A phenylalanine sits in a loop of the miniconductance mechanosensitive channel YbdG, on a surface it shares with a methionine, a proline and several charged residues. That surface is the target for a 63-residue minibinder.

Target sequence: MQEAGGRRIERALYIDMTSIKFCDDEMLARYSKFRLIEDYLAKKTKEIDAYNKQLAIDSSRVDGRHLTNIGTFRAYVDAYLAHNPKVHKSMTRMVRQLSPTEHGLPLEIYVFTNTTEWAEYEGIQADIFDHIIAVAAEFDLRIFQNPTGHDLSEVRKTFTN

Starting binder: DRMLRKMLELQEGWDDDKLVLLFELVKQYEEYKANGRDPEAYERFKEDFRRKLGEEYARELFR

Backbone model:
Amino acid sequence: MQEAGGRRIERALYIDMTSIKFCDDEMLARYSKFRLIEDYLAKKTKEIDAYNKQLAIDSSRVDGRHLTNIGTFRAYVDAYLAHNPKVHKSMTRMVRQLSPTEHGLPLEIYVFTNTTEWAEYEGIQADIFDHIIAVAAEFDLRIFQNPTGHDLSEVRKTFTN
Amino acid sequence: DRMLRKMLELQEGWDDDKLVLLFELVKQYEEYKANGRDPEAYERFKEDFRRKLGEEYARELFR
């Protein structure tokens, strides 16, 4: 009899807003090498080209639609989680961009591990976030320190000098 | 800052394109503050905001 449960990961990365930008040709050349987002980039480029052509505008950043590093990174994270064998396939899986704050743009990971074992859960969560944080730089994004148990530790400590 | 918070809270969800433009405007506003709140720079900020994000959001923010 197979265990049906999993443990929830609900945790945000905070993205430095000053690193969010429109993609130029050099960025797109690099991003197109990631196999996980190959279909996303093809589909999104086609949609953007059709939209801009229908509006009869050049590819100016102000008037048209453009690819962004944040949208492309979000697509990567979604695909990574969808193909991660340690992520529960039938339970809720969401990558959510929350409202921007003065401390960054929160990108929330909401998934379930495919195990309820505490030690396995912790390892899966750590592996997922280590990977996503390391990859963020490949999309020209900077990540602020993650609000985690470290933040809780800071609250419990008495601060001195 | 009240203006910064108002800009970020204008809409619950943003198209990625509009997010880039919003953050460019946030940077422009921060520079305005850092450079002595020049009234001409503030008028340019309002016009750039209107041009990039539209009249509707500009009216809400600057009313």

All structures and binding changes here are computed, and none has been checked by measurement. The starting binder, our first running best, has no reliable predicted position on the target.

## Mutant 1: L8A/E12D

Binder L8 lies in helix 1 and E12 in a loop, neither with contacts we can assign. Does shortening both with L8A/E12D weaken predicted binding?

Result: Yes, it does. The mutant also lacks a reliable position, so contacts cannot explain the drop. The starting binder stays.

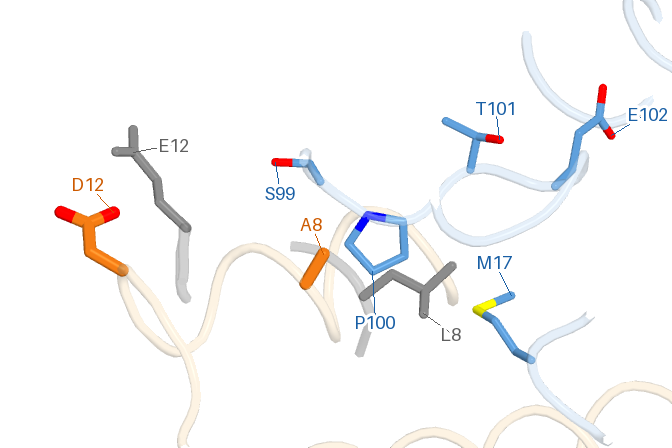
L8A/E12D near target M17, S99, P100, T101 and E102, with old side chains gray, new ones orange and target residues blue. These views use one predicted model apiece and draw its polar contacts as dashes; the text counts only contacts that most of the models share.

## Mutant 2: L8F/Q11A

Binder Q11, like L8, is in the still unplaced helix 1. Could L8F/Q11A boost affinity?

Result: Yes, the predicted boost is large, and this becomes the running best. F8 rests against target M17, P100, T101 and E102, and A11 against P100. The ring may add nonpolar contact, or the small alanine may let the helix approach the proline.

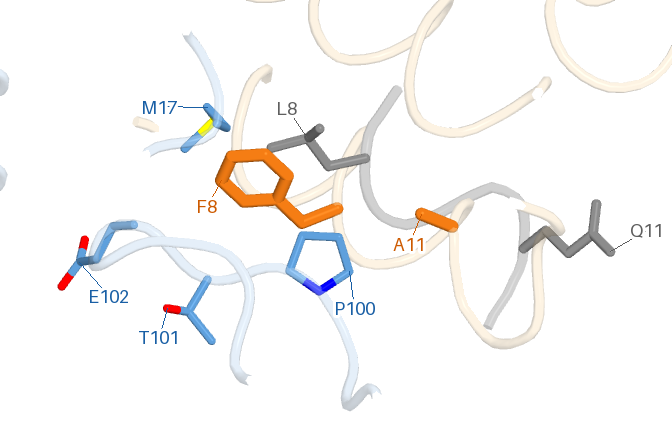
L8F/Q11A beside target M17, P100, T101 and E102.

## Mutant 3: F8L/E30Y

Binder F8 covers that patch, while E30 in helix 2 has no lasting target contact. What does F8L/E30Y do to predicted affinity?

Result: It raises it, and both replacements carry forward. L8 touches the same residues as F8, and Y30 has no consistent partner yet, so contacts leave the gain unexplained. Position 8 evidently does not need a ring.

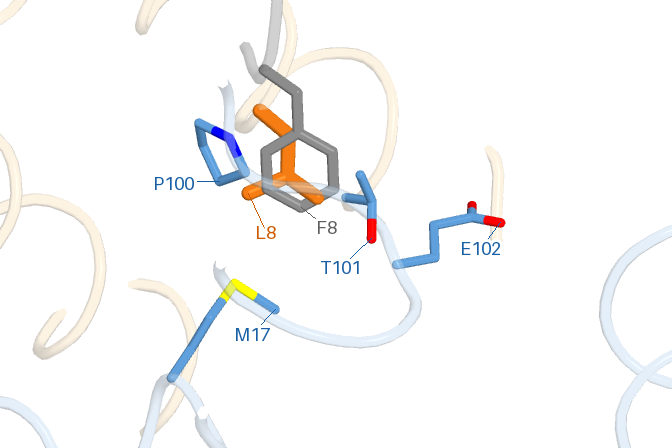
F8L beside target M17, P100, T101 and E102.

## Mutant 4: D17E/V20A

In helix 2, binder D17 touches target F22, forms a salt bridge with R65 and hydrogen-bonds to the H66 backbone. Binder V20 meets target K21, F22 and T68. Does the D17E/V20A mutant hold on more tightly?

Result: Seemingly not; its predicted grip loosens sharply. E17 keeps the aspartate's contacts, but A20 reaches only F22, and binder F23 loses target L105. Lost packing is a plausible cause, though the longer acid may contribute.

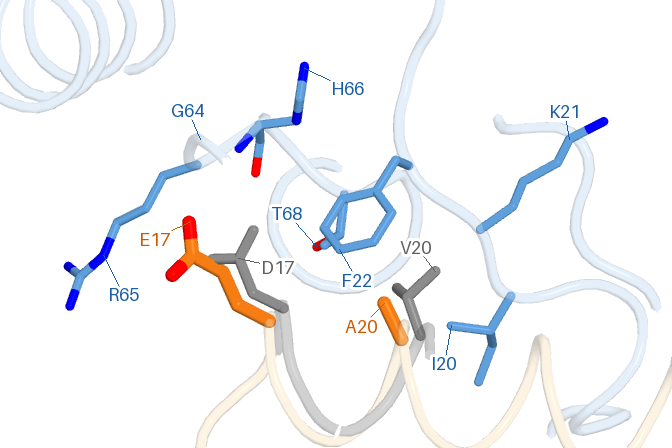
D17E/V20A among target K21, F22, R65, H66 and T68.

## Mutant 5: E56D

Binder E56, in helix 4, has no regular partner on the target. Does E56D weaken binding?

Result: No, predicted binding looks unaffected, and the running best stands. D56 keeps the charge and stays off the interface. A new hydrogen bond from binder E12 to target S99 brings no evident benefit.

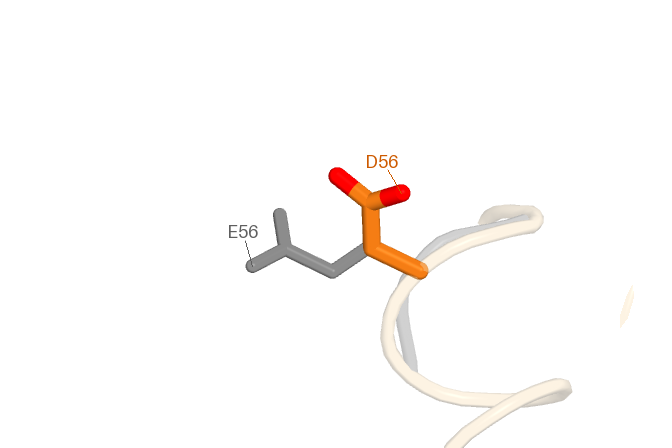
E56D, with no target residue near enough to draw.

## Mutant 6: R2E

Binder R2, early in helix 1, makes no sustained target contact. Could reversing its charge with R2E boost affinity?

Result: No, predicted binding stays level, and the replacement is not kept. E2 finds no partner either, which probably explains the indifference.

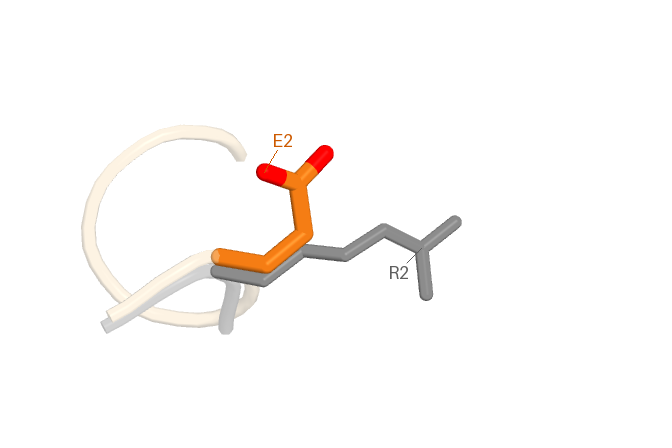
R2E, with no target residue close enough to show.

## Mutant 7: D17A/V20A

Binder D17 engages target F22, R65 and H66, and V20 lies against K21, F22 and T68. What does D17A/V20A do to predicted affinity?

Result: It reduces it greatly. Both alanines touch only F22, and binder D16 loses target I70. The salt bridge, the backbone hydrogen bond and some packing vanish together, so neither replacement can be singled out.

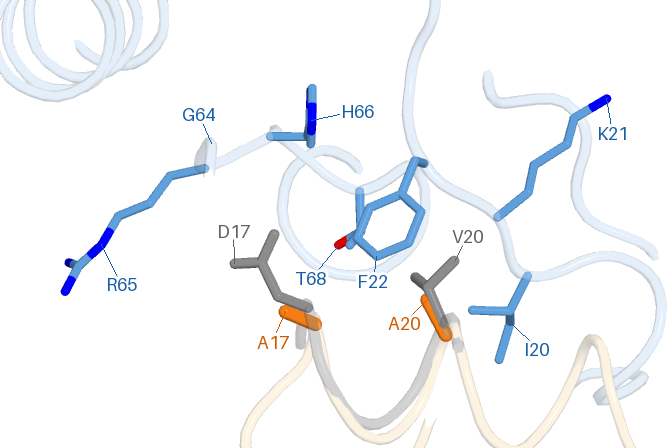
D17A/V20A among target K21, F22, R65, H66 and T68.

## Mutant 8: F23M/R51N

Binder F23, in helix 2, nestles among target M17, I20, P100 and L105, while R51 in helix 3 grazes V62. Does the F23M/R51N mutant hold on more tightly?

Result: Seemingly not; its modelled grip is much looser. M23 reaches only M17 and I20, and N51 has no lasting contact. Binder V20 gains target I20, but binder L8 loses P100 and binder D16 loses its hydrogen bond to target Q97. A flexible methionine probably fills this hydrophobic patch less well than a broad ring, although R51N may share the blame.

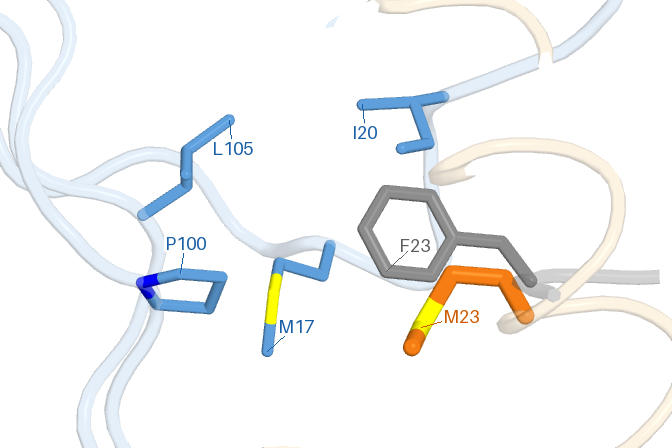
F23M against target M17, I20, P100 and L105.

## Mutant 9: A11L

Binder A11 sits against target P100. Does A11L weaken predicted binding?

Result: Yes, severely, and the binder can no longer be placed reliably. This lone replacement suggests there is room beside the proline for a methyl group but little more. That would also fit the uncertain placement of both designs carrying Q11.

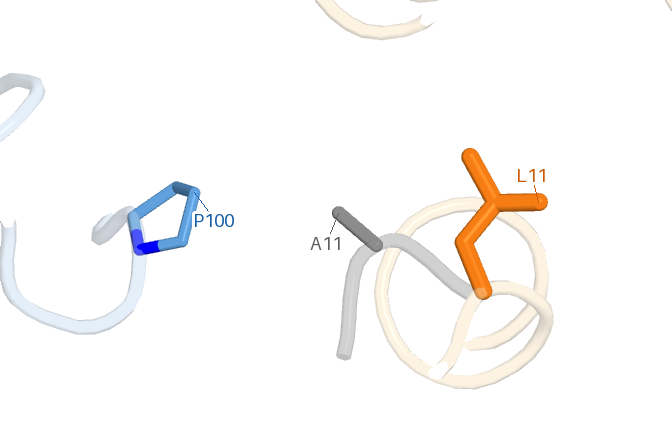
A11L next to target P100.

## Mutant 10: D17A/E24R

Binder D17 pairs with target R65 and the H66 backbone, while E24 only brushes F22. Could D17A/E24R boost affinity?

Result: No, predicted binding falls steeply. A17 and R24 both touch F22, but the polar links at position 17 are gone. The binder shifts, its V20 gaining target I20 and its F23 losing L105. The aspartate may help hold helix 2 in register.

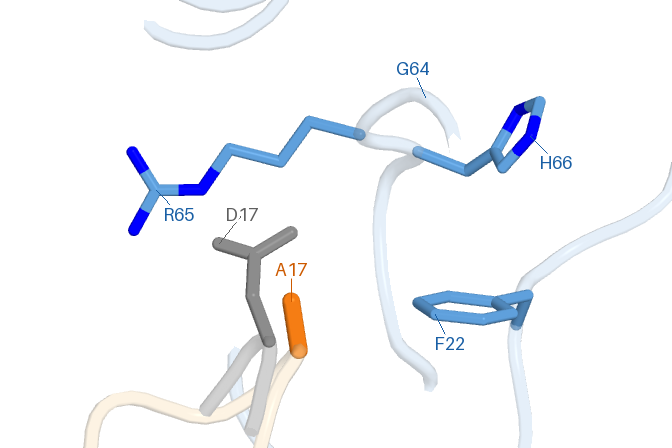
D17A near target F22, G64, R65 and H66.

## Mutant 11: K52I

Binder K52, in helix 3, just reaches target V62. What does K52I do to predicted affinity?

Result: It raises it, giving a new running best. I52 also only grazes V62, so its contacts offer no clear explanation. A nonpolar side chain may simply suit the valine's surroundings better than a charged one.

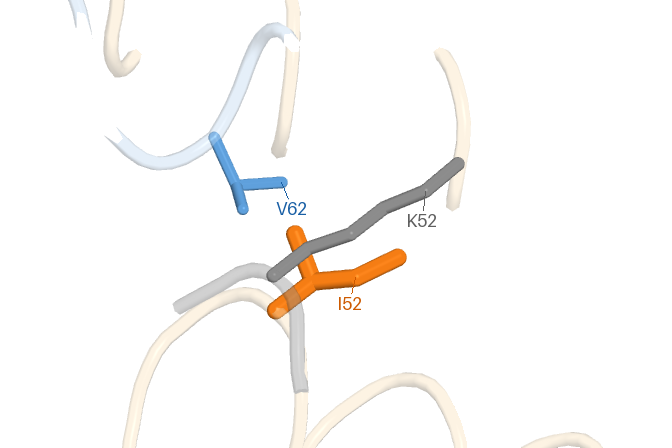
K52I near target V62.

## Mutant 12: R2E/E9R

Neither R2 nor E9 in the binder's first helix consistently touches the target. Does the R2E/E9R mutant hold on more tightly?

Result: Seemingly not; its predicted grip stays similar, and the running best is unchanged. Both new residues remain off the interface and net charge is preserved, so the target probably senses little difference.

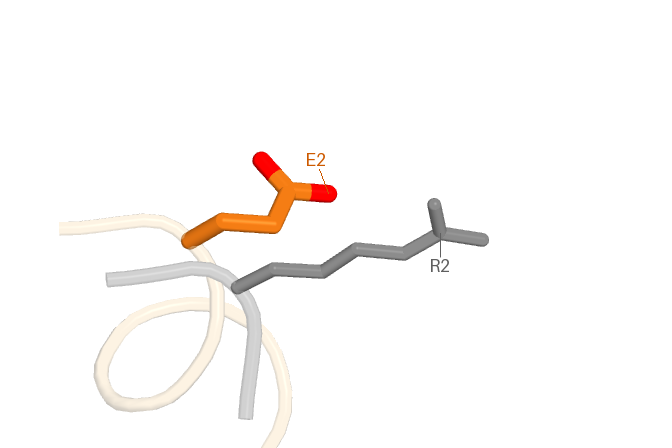
R2E, with no target residue within drawing range.

## Mutant 13: D16P/I52L

Binder D16, in helix 2, touches target I70, forms a salt bridge with R74 and hydrogen-bonds to Q97. Binder I52 skims V62. Does D16P/I52L weaken predicted binding?

Result: Yes, by a wide margin, leaving no dependable bound arrangement. Proline cannot supply the acid's polar interactions and may distort the helix. That makes it the likelier culprit, though I52L is not tested alone.

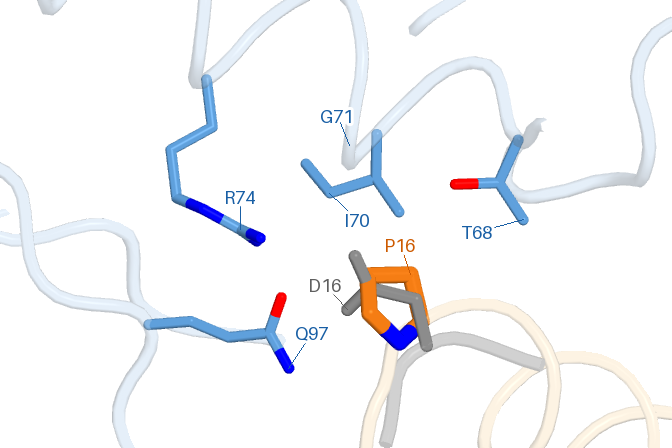
D16P near target T68, I70, G71, R74 and Q97.

## Mutant 14: D17E/V20A

This pair returns, now with I52 present. Binder D17 has its earlier contacts plus a further hydrogen bond to target H66, and V20 still meets K21, F22 and T68. Could D17E/V20A boost affinity here?

Result: No, it is predicted to reduce binding. E17 keeps the salt bridge and backbone bond, but the additional H66 bond becomes a simple contact. A20 loses T68, which binder D16 picks up, and binder F23 again loses L105. Side-chain size seems to matter even when charge is conserved.

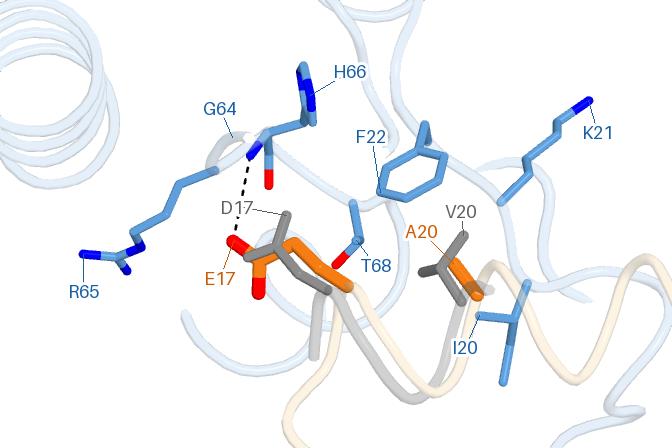
D17E/V20A beside target K21, F22, R65, H66 and T68.

## Mutant 15: L21A

Binder L21, in helix 2, spans target F22 and V62. What does L21A do to predicted affinity?

Result: It reduces it sharply. A21 hardly reaches F22, and binder D16 loses target I70. Leucine's bulk is probably needed to cover both hydrophobic partners.

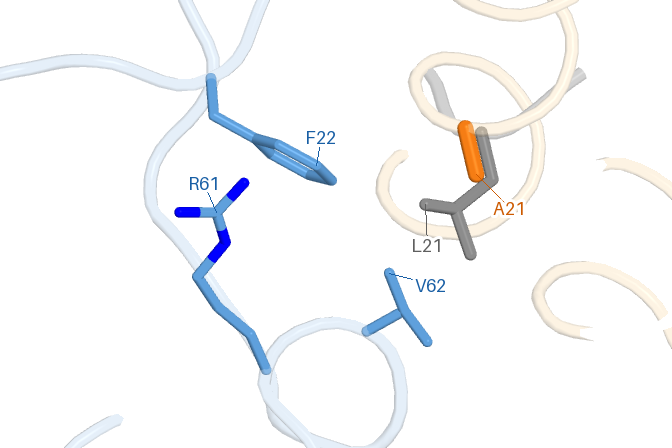
L21A near target F22, R61 and V62.

## Mutant 16: D17G/F23E

Binder D17 engages target F22, R65 and H66, while F23 covers M17, I20, P100 and L105. Does the D17G/F23E mutant hold on more tightly?

Result: Seemingly not; its computed grip is far weaker and its position uncertain. Glycine removes the salt-bridging group and tends to destabilize helices, while glutamate brings charge to a greasy patch. Either could account for the loss.

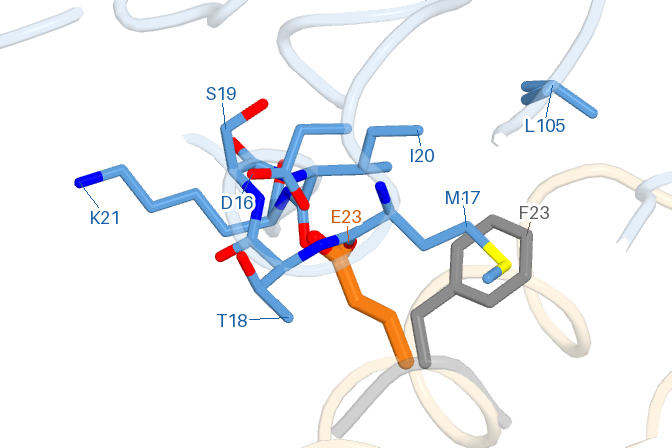
F23E laid onto the earlier design's pose, near target M17, T18, I20 and L105.

## Mutant 17: D17M/E24A

Binder D17 has polar links to target R65 and H66, and E24 lightly touches F22. Does D17M/E24A weaken predicted binding?

Result: Yes, greatly. M17 still lies against F22 and R65 but makes no salt bridge or hydrogen bonds, and A24 has no regular contact. Packing alone seems a poor substitute for the acid, though E24A may also cost something.

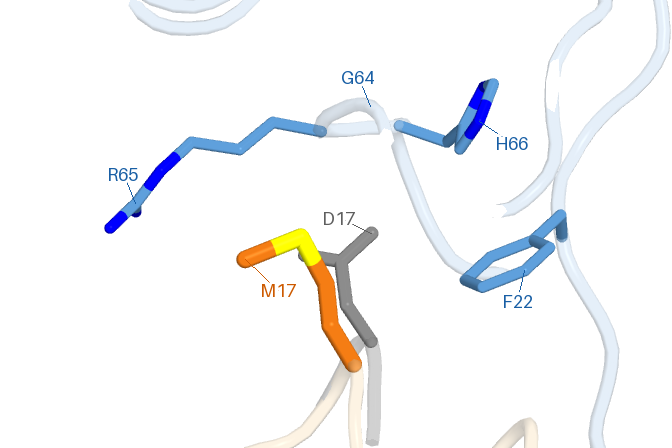
D17M near target F22, G64, R65 and H66.

## What this target wants

The best design overall is mutant 11, which carries Q11A/E30Y/K52I and is predicted to bind far better than the start, with a confidently modelled interface.

Final binder: DRMLRKMLELAEGWDDDKLVLLFELVKQYYEYKANGRDPEAYERFKEDFRRILGEEYARELFR

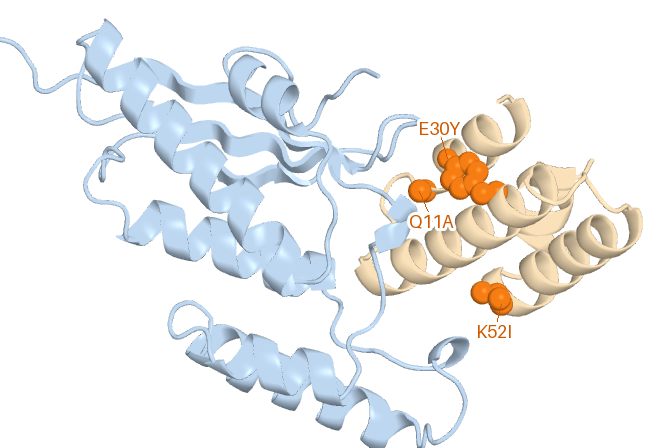
The final complex, with the target pale blue, the binder pale orange and side chains that differ from the start as orange spheres.

The predictions favor an interface built mainly on binder helix 2. Aspartates at 16 and 17 pair with target R74 and R65 and hydrogen-bond to Q97 and H66, respectively. Branched hydrophobic side chains at 20 and 21 cover target F22, and an aromatic ring at 23 spans M17, I20, P100 and L105. Of these binder positions, only 21 is tested alone. In the final model, binder K27 and Y30 also rest on target T18.

In helix 1, the predictions favor a small residue at 11 beside target P100 and a sizeable hydrophobic one at 8, while binder D1, L4 and R5 gather around target E102. Isoleucine is preferred to lysine at binder position 52, and positions 2, 9 and 56 tolerate the replacements tried.

The changes to avoid, by these predictions, are bulk at 11, proline at 16, giving up aspartate at 17, trimming 20 or 21 to alanine, and trading the ring at 23 for a flexible or charged side chain.